Side-chain substitutions in a nanobody against CheW

The target is the purine-binding chemotaxis protein CheW from Anaerolineales, with this sequence: MEKQLVIFELAGEQFGIEIAVVESIVKLQEITKVPQMPDYMEGITNLRGTVLPVIDLEKRFGTPVHEHTRDTRIVVVNIGSLKMGMIVSAVSEVLTIDDSLIEPAPALVTTVNSRFITGIARVENRLIILLDLHLVLSQEEREKASAMASY

The starting binder is a nanobody, numbered sequentially along its chain: QVQLQESGGGLVQAGGSLRLSCAASGGISSISAMAWFRQAPGKAREFAAGIELKEDSTDYEDSVKGRFTISRDNAKNTMYLQMNSLKPEDTAVYYCAAARLNTDEFLDIEILGQYWGKGTQVTVSS

Computed backbone of the complex, before any changes:
């Protein structure tokens, strides 16, 4: 069975999420901070009339935070009923892979905490780290993000 | 399974006009954005014009803005590029590209574009 993945970059590492959860990819735009939220919750943004919460994945993962560039993008995703943006360093491609290429993640394959990872795919000389967005944000955190967008 | 076929290229005098067509077939319901890219001899391929297919939002590279118009005919699954006031520097192979993901940055179609045509030559003589 084949999967289509949106491949994006953080800190020189490649990550993949299923295209089915991705609504759009947009350039970085102004984000309004919301007080008393965790640092990785950057705030809210208005995308064509829709207010949505935005998180910074480098901050969520606790990895070194890099300056935004012209390659920086917001990947807009749906997680259950939550629509949100994720700041990434770049988006590099849409890749089709067979499910058989997906392996369990070894404990020290990346600087990102393995609790966010569902597997890895090895494609030629590249290692792609597969994320499950339900693991990246807990249900409680998703509820906070949803409430933030209601302000 | 999506296939893109360009047509309408050719030789034209400076100041003239051409209309390029890109006919789409196959699983076309999955396409959210389309664009024209062009590549002159010895140069990198560059974005020329793009269209988002849900709301028909368009964008153009500055050098062609005002001279080129992108449009589409939903009934024929065909995108067009009307090129007016052509200049010798518009000489290039023009490629049609399509992406499944929606985007407001049409340059990203070069990276995210899953489907490409073979290109059509446009030559503008002085």
């Amino acid at each position: 069975m084949e999967k289509q993945l949106v491949i994006f970059e953080l800190a020189g590492e490649q990550f993949g999420i299923e295209i089915a959860v991705v609504e759009s990819i947009v350039k970085l735009q102004e984000i309004t901070k919301v007080p008393q939220m965790p640092d990785y919750m950057e705030g809210i943004t208005n995308l064509r009339g829709t207010v949505l919460p935005v998180i910074d994945l480098e901050k969520r993962f606790g990895t070194p935070v890099h300056e935004h560039t012209r390659d920086t993008r917001i990947v807009v995703v749906n997680i259950g009923s939550l629509k949100m943006g994720m700041i990434v360093s770049a988006v590099s491609e849409v890749l089709t892979i067979d499910d058989s290429l997906i392996e369990p993640a070894p404990a020290l394959v990346t600087t990102v905490n393995s609790r966010f990872i569902t597997g890895i795919a090895r494609v030629e000389n590249r290692l792609i780290i597969l994320l499950d967005l339900h693991l990246v944000l807990s249900q409680e955190e998703r509820e906070k993000a949803s409430a933030m967008a209601s302000y | 399974q999506v296939q893109l076929q360009e047509s309408g290229g050719g030789l034209v005098q400076a100041g003239g006009s051409l209309r390029l067509s890109c006919a789409a077939s196959g699983g076309i319901s999955s396409i959210s954005a389309m664009a024209w890219f062009r590549q002159a001899p010895g140069k990198a391929r560059e974005f020329a014009a793009g269209i988002e297919l849900k709301e028909d939002s368009t964008d153009y590279e500055d050098s062609v803005k005002g001279r080129f118009t992108i449009s589409r005919d939903n009934a024929k699954n065909t995108m067009y590029l009307q090129m007016n006031s052509l200049k010798p520097e518009d000489t290039a192979v023009y490629y049609c590209a399509a992406a499944r993901l929606n985007t407001d940055e049409f340059l990203d179609i070069e990276i995210l574009g899953q489907y490409w045509g073979k290109g059509t030559q446009v030559t503008v003589s002085s």

Every structure described here, and every gain, loss or lack of change in binding, is computed rather than measured.

The first round makes the substitution E105V in the binder's CDR3 loop. Put simply, it is predicted to make the binder stick more tightly. Glu105 only grazes the target's Lys27 and Arg73, whereas valine packs against both, so a compact nonpolar group may suit their long side chains better than an opposite charge that barely engages them. The binder's Glu55 and Asn102 also reach the target's Arg48, although its Lys54 comes near the like charge of the target's Lys83. This variant becomes the template, the design on which further substitutions are made.

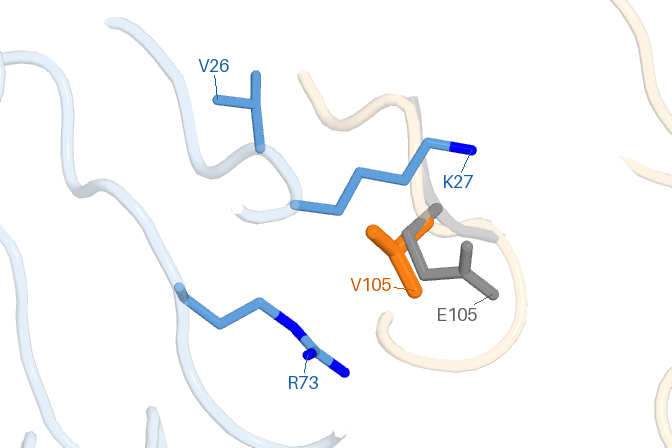
E105V beside the target's Val26, Lys27 and Arg73, with the old side chain gray, the new one orange and target residues blue. These views use one predicted model apiece and draw its polar contacts as dashes; the description keeps to bonds found in a majority of the models.

The next round tries N102I, also in CDR3. There is reason to expect that it weakens binding. Like asparagine, isoleucine packs on the target's Ser24 and pairs its backbone with that of Ile25, but its hydrocarbon side chain cannot keep the hydrogen bond to Arg48. That loss may contribute, as may the departure of the binder's Glu55 from the same arginine. The template stands.

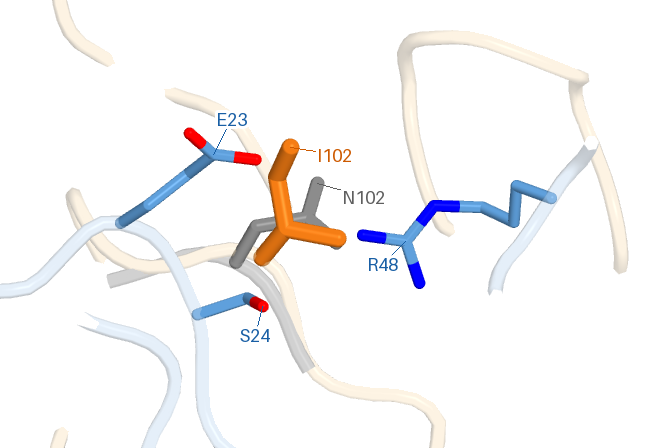
N102I with the target's Glu23, Ser24 and Arg48.

With N102D, the modelled interaction is undermined. The variant has no reliable predicted placement on the target, so its contacts cannot be compared. Aspartate is nearly the shape of asparagine, but it is negatively charged and cannot donate a side-chain hydrogen bond, which might suit it poorly near the target's Glu23. Asn102 stays.

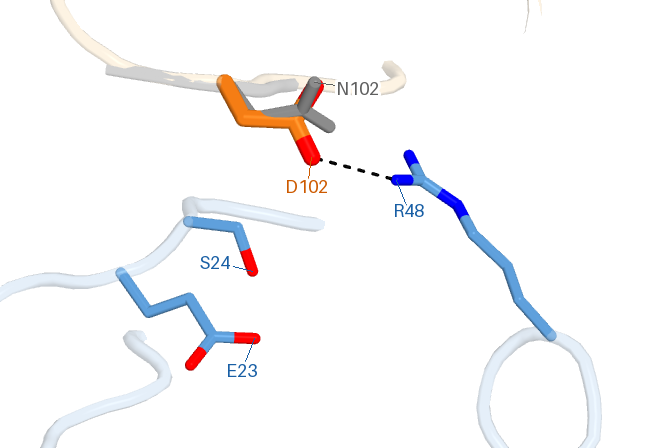
N102D with the target's Glu23, Ser24 and Arg48.

Further along CDR3, I111N seems to help predicted binding. Ile111 packs on the target's Ser92, while asparagine merely brushes the strand from Ser92 to Val94. The benefit may arise elsewhere in the loop, where the binder's Thr103 now packs on the target's Ile25 and Asp104 forms a backbone hydrogen bond with it, even as Leu112 leaves that residue. I111N joins the template.

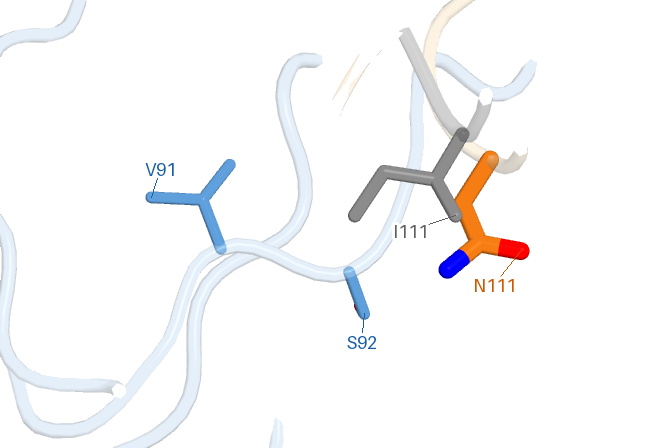
I111N with the target's Val91 and Ser92.

The following round tests D104W. In short, the binder is predicted to stick far less tightly. Asp104 pairs with the backbone of the target's Ile25, packs on Val26 and hydrogen bonds to the backbone of Lys27. With tryptophan, no dependable arrangement of the complex emerges. A bulky ring probably fits badly where the loop lies so close to the target's strand, and it is not kept.

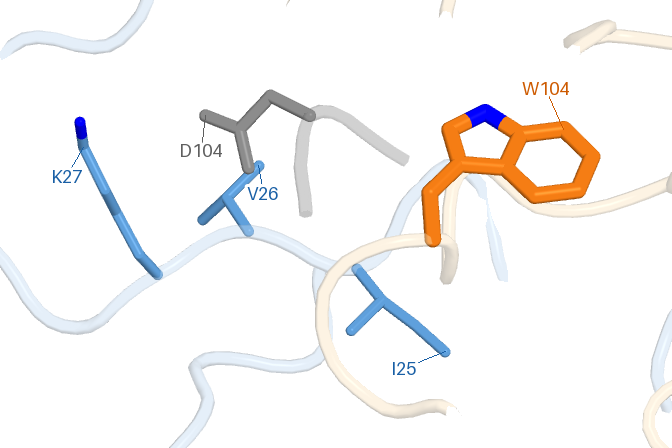
D104W, laid onto the template's pose, with the target's Ile25, Val26 and Lys27.

The pair D104E+L107S, both in CDR3, can be expected to strengthen binding. Glu104 preserves the contacts with the target's Ile25 and Val26 and, being one carbon longer than aspartate, trades the hydrogen bond to Lys27 for a salt bridge with Arg48. Neither leucine nor serine at binder position 107 touches the target steadily. The binder's Asn102 gains a hydrogen bond to the backbone of the target's Glu23, while Thr103 loses one to Ile25. Neither substitution can be credited alone, and both enter the template.

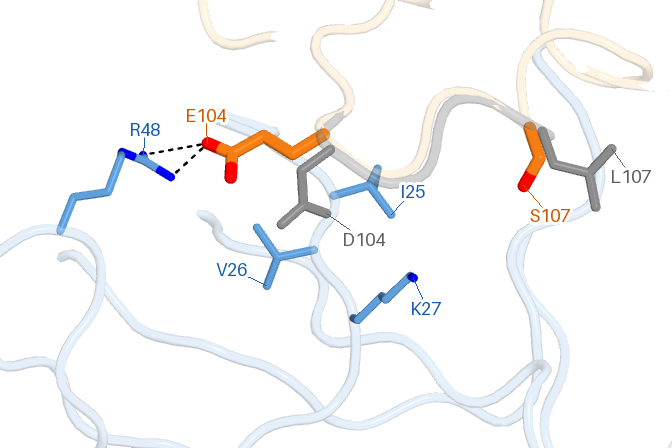
D104E+L107S with the target's Ile25, Val26, Lys27 and Arg48.

N102I is now tried on this template, and the computed interaction is severely undermined. The contacts with the target's Ser24 and Ile25 survive, but the hydrogen bond to Glu23 does not. The neighboring binder residue Leu101 also lets go of the target's Val6 and Val94, which suggests that isoleucine disturbs the seating of the loop. New packing by the binder's Asn111 and Leu112 apparently cannot compensate, and the template is unchanged.

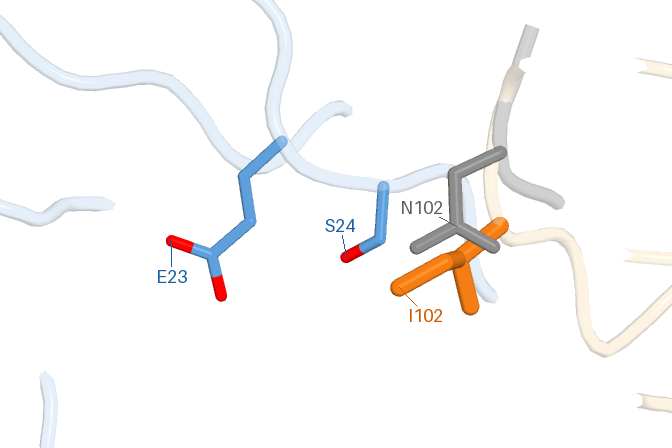
N102I with the target's Glu23 and Ser24.

One position along, T103V appears to help binding in the model. Valine replaces the hydroxyl of threonine with a methyl group, yet it only skims the target's Ile25, on which Thr103 packs. Around it, the binder's Glu104 gives up Arg48 to pack on the target's Lys27 and hydrogen bond to its backbone, Gln114 meets the target's Val94, and Asn102 loses its bond to Glu23. These exchanges do not clearly explain the gain, though valine's preference for an extended backbone may play a part. T103V is carried forward.

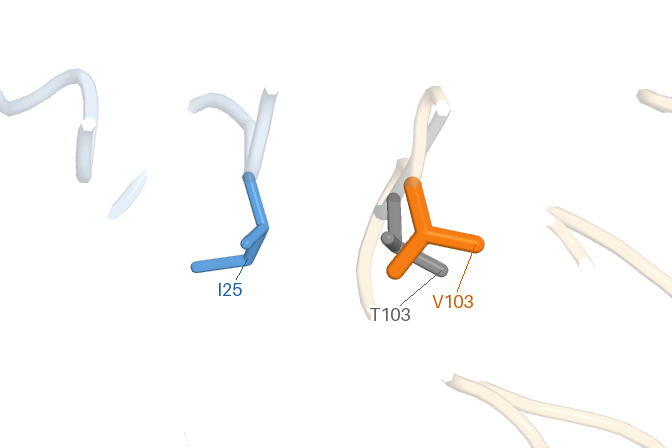
T103V with the target's Ile25.

The next round combines L101I+N102I in CDR3. Put simply, the binder is predicted to hold on less tightly. Leu101 rests on a hydrophobic patch formed by the target's Val6, Ile19, Val22 and Val94. Ile101 keeps Ile19 and Val22 but exchanges the others for Ser24 and Ile25, while Ile102 makes the same contacts as asparagine. This round alone cannot divide the loss between the substitutions, and neither is adopted.

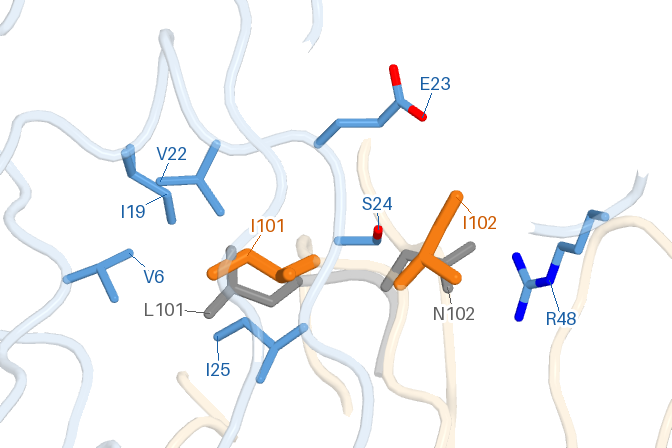
L101I+N102I with the target's Val6, Ile19, Val22, Ser24 and Ile25 among the residues drawn.

There is reason to expect that D108N, also in CDR3, makes binding much weaker. Asp108 forms a salt bridge with the target's Arg73, and the neutral asparagine hardly reaches that residue. Because the two side chains are so alike in size, the charge is probably what matters. The binder's Asn111 gains contacts with the target's Glu93 and Val94, but these do not offset the loss. The template keeps Asp108.

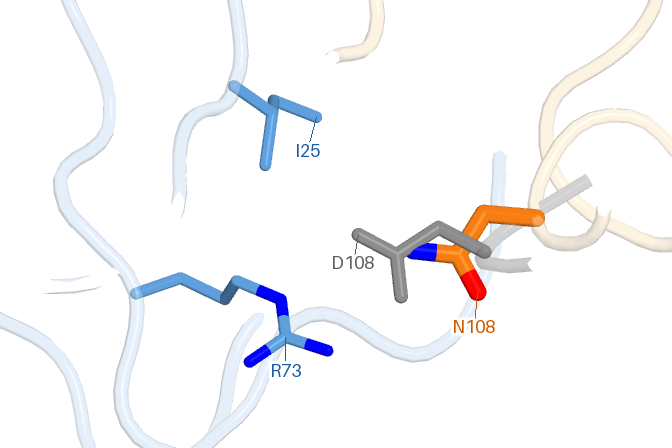
D108N with the target's Ile25 and Arg73.

Owing to E52N, in CDR2, the predicted interaction is reinforced. Neither side chain has a lasting contact with the target, but the binder's nearby Glu55 now packs on the target's Arg48 and forms a salt bridge with it. Removing a negative charge may let CDR2 settle so that Glu55 faces the arginine. E52N is added to the template.

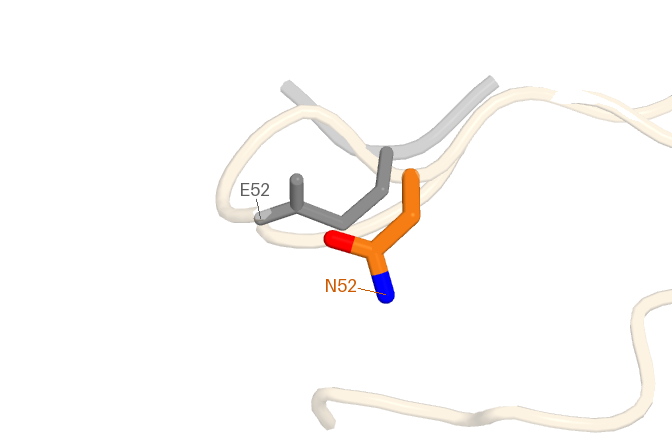
E52N, with no target residue close enough to be drawn.

L101I, tested by itself, seems to matter little for computed binding. Isoleucine still packs on the target's Val6 and Ile19, and it exchanges Val22 and Val94 for Ser24 and Ile25. The patch apparently accepts either branched hydrocarbon, which points to N102I as the likelier cause of the earlier pair's decline. Leu101 remains.

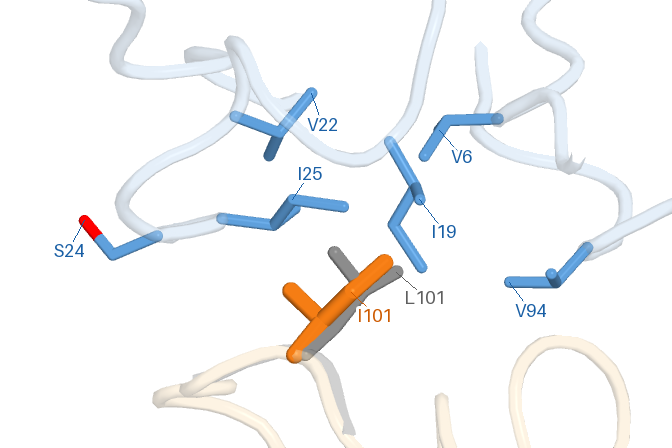
L101I with the target's Val6, Ile19, Val22, Ser24, Ile25 and Val94.

N102I is tried alone on the current template, and the binder is predicted to stick far less tightly. Here Asn102 has no side-chain hydrogen bond to the target to lose, and isoleucine matches its contacts with Ser24 and Ile25. Once again, however, the binder's Leu101 slips off the target's Val6 and Val94. Asparagine may therefore serve chiefly to shape the loop, and it is retained.

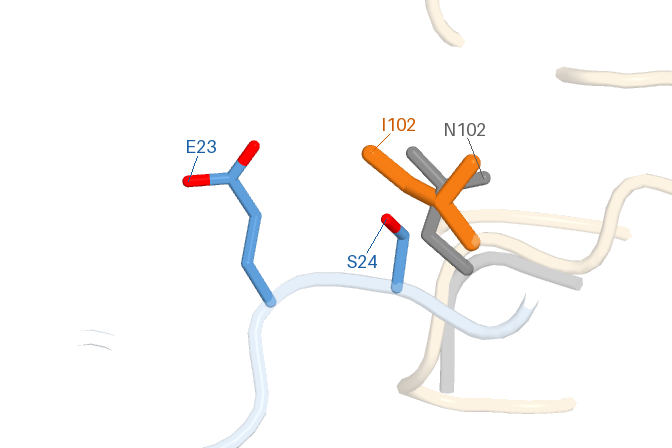
N102I with the target's Glu23 and Ser24.

N102G, which removes the side chain altogether, is expected to make binding much weaker. Glycine forms backbone hydrogen bonds with the target's Glu23 and Ile25 but no longer packs on Ser24. The binder's Arg100 and Leu101 lose their packing on the target's Ile19 and Val6, respectively, and Glu55 loses its packing on Arg48. Added flexibility may unsettle the loop, consistent with a shaping role for asparagine. The template is unaltered.

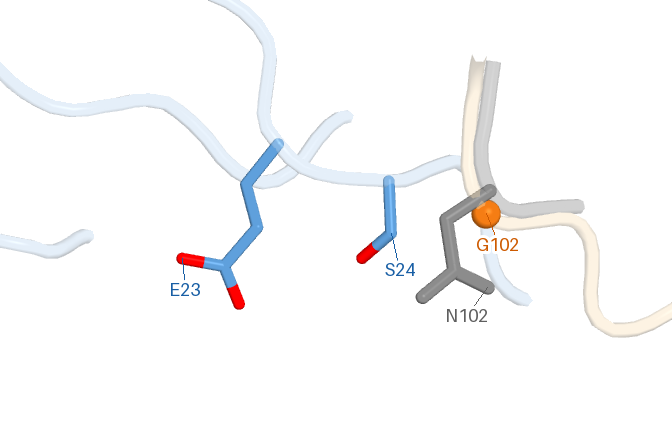
N102G with the target's Glu23 and Ser24.

With I28T, in CDR1, the modelled interaction is essentially undisturbed. Neither residue makes steady contact with the target, so the added polarity probably has little to act on. The template keeps Ile28.

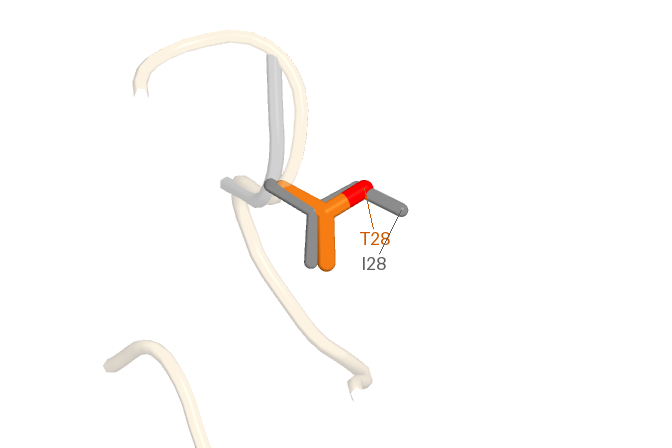
I28T, with no target residue near enough to be drawn.

The best design overall carries E52N+T103V+D104E+E105V+L107S+I111N. It is predicted to bind far better than the starting nanobody, and its interface is modelled with confidence. Its sequence is: QVQLQESGGGLVQAGGSLRLSCAASGGISSISAMAWFRQAPGKAREFAAGINLKEDSTDYEDSVKGRFTISRDNAKNTMYLQMNSLKPEDTAVYYCAAARLNVEVFSDIENLGQYWGKGTQVTVSS

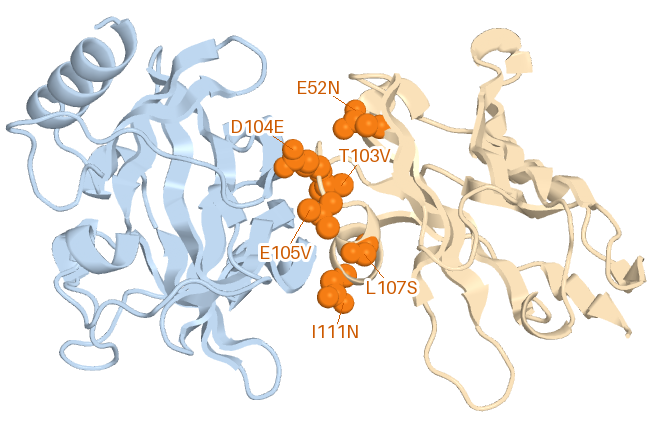
The final complex, with the target pale blue, the binder pale orange and the side chains that differ from the start as orange spheres.

The predictions favor a binder whose CDR3 runs along the target's strand from Ser24 to Lys27, with the backbones of binder positions 102 and 104 hydrogen bonded to Ile25. They favor asparagine at 102, an acidic residue at 104, and leucine or isoleucine at 101 to cover the hydrophobic patch around the target's Val6 and Ile19. The target's Arg73 is best met by a negative charge at 108, with a small nonpolar side chain at 105 packing alongside. Valine at 103 and asparagine at 111 and 52 are preferred, probably for indirect reasons.

Contacts from binder residues that were never varied complete the interface: Glu55 pairs with the target's Arg48, Arg100 hydrogen bonds to Gln4, and Leu112 and Gln114 pack around Val94. The predictions argue against isoleucine, aspartate or glycine at 102, a bulky ring such as tryptophan at 104, and removal of the charge at 108.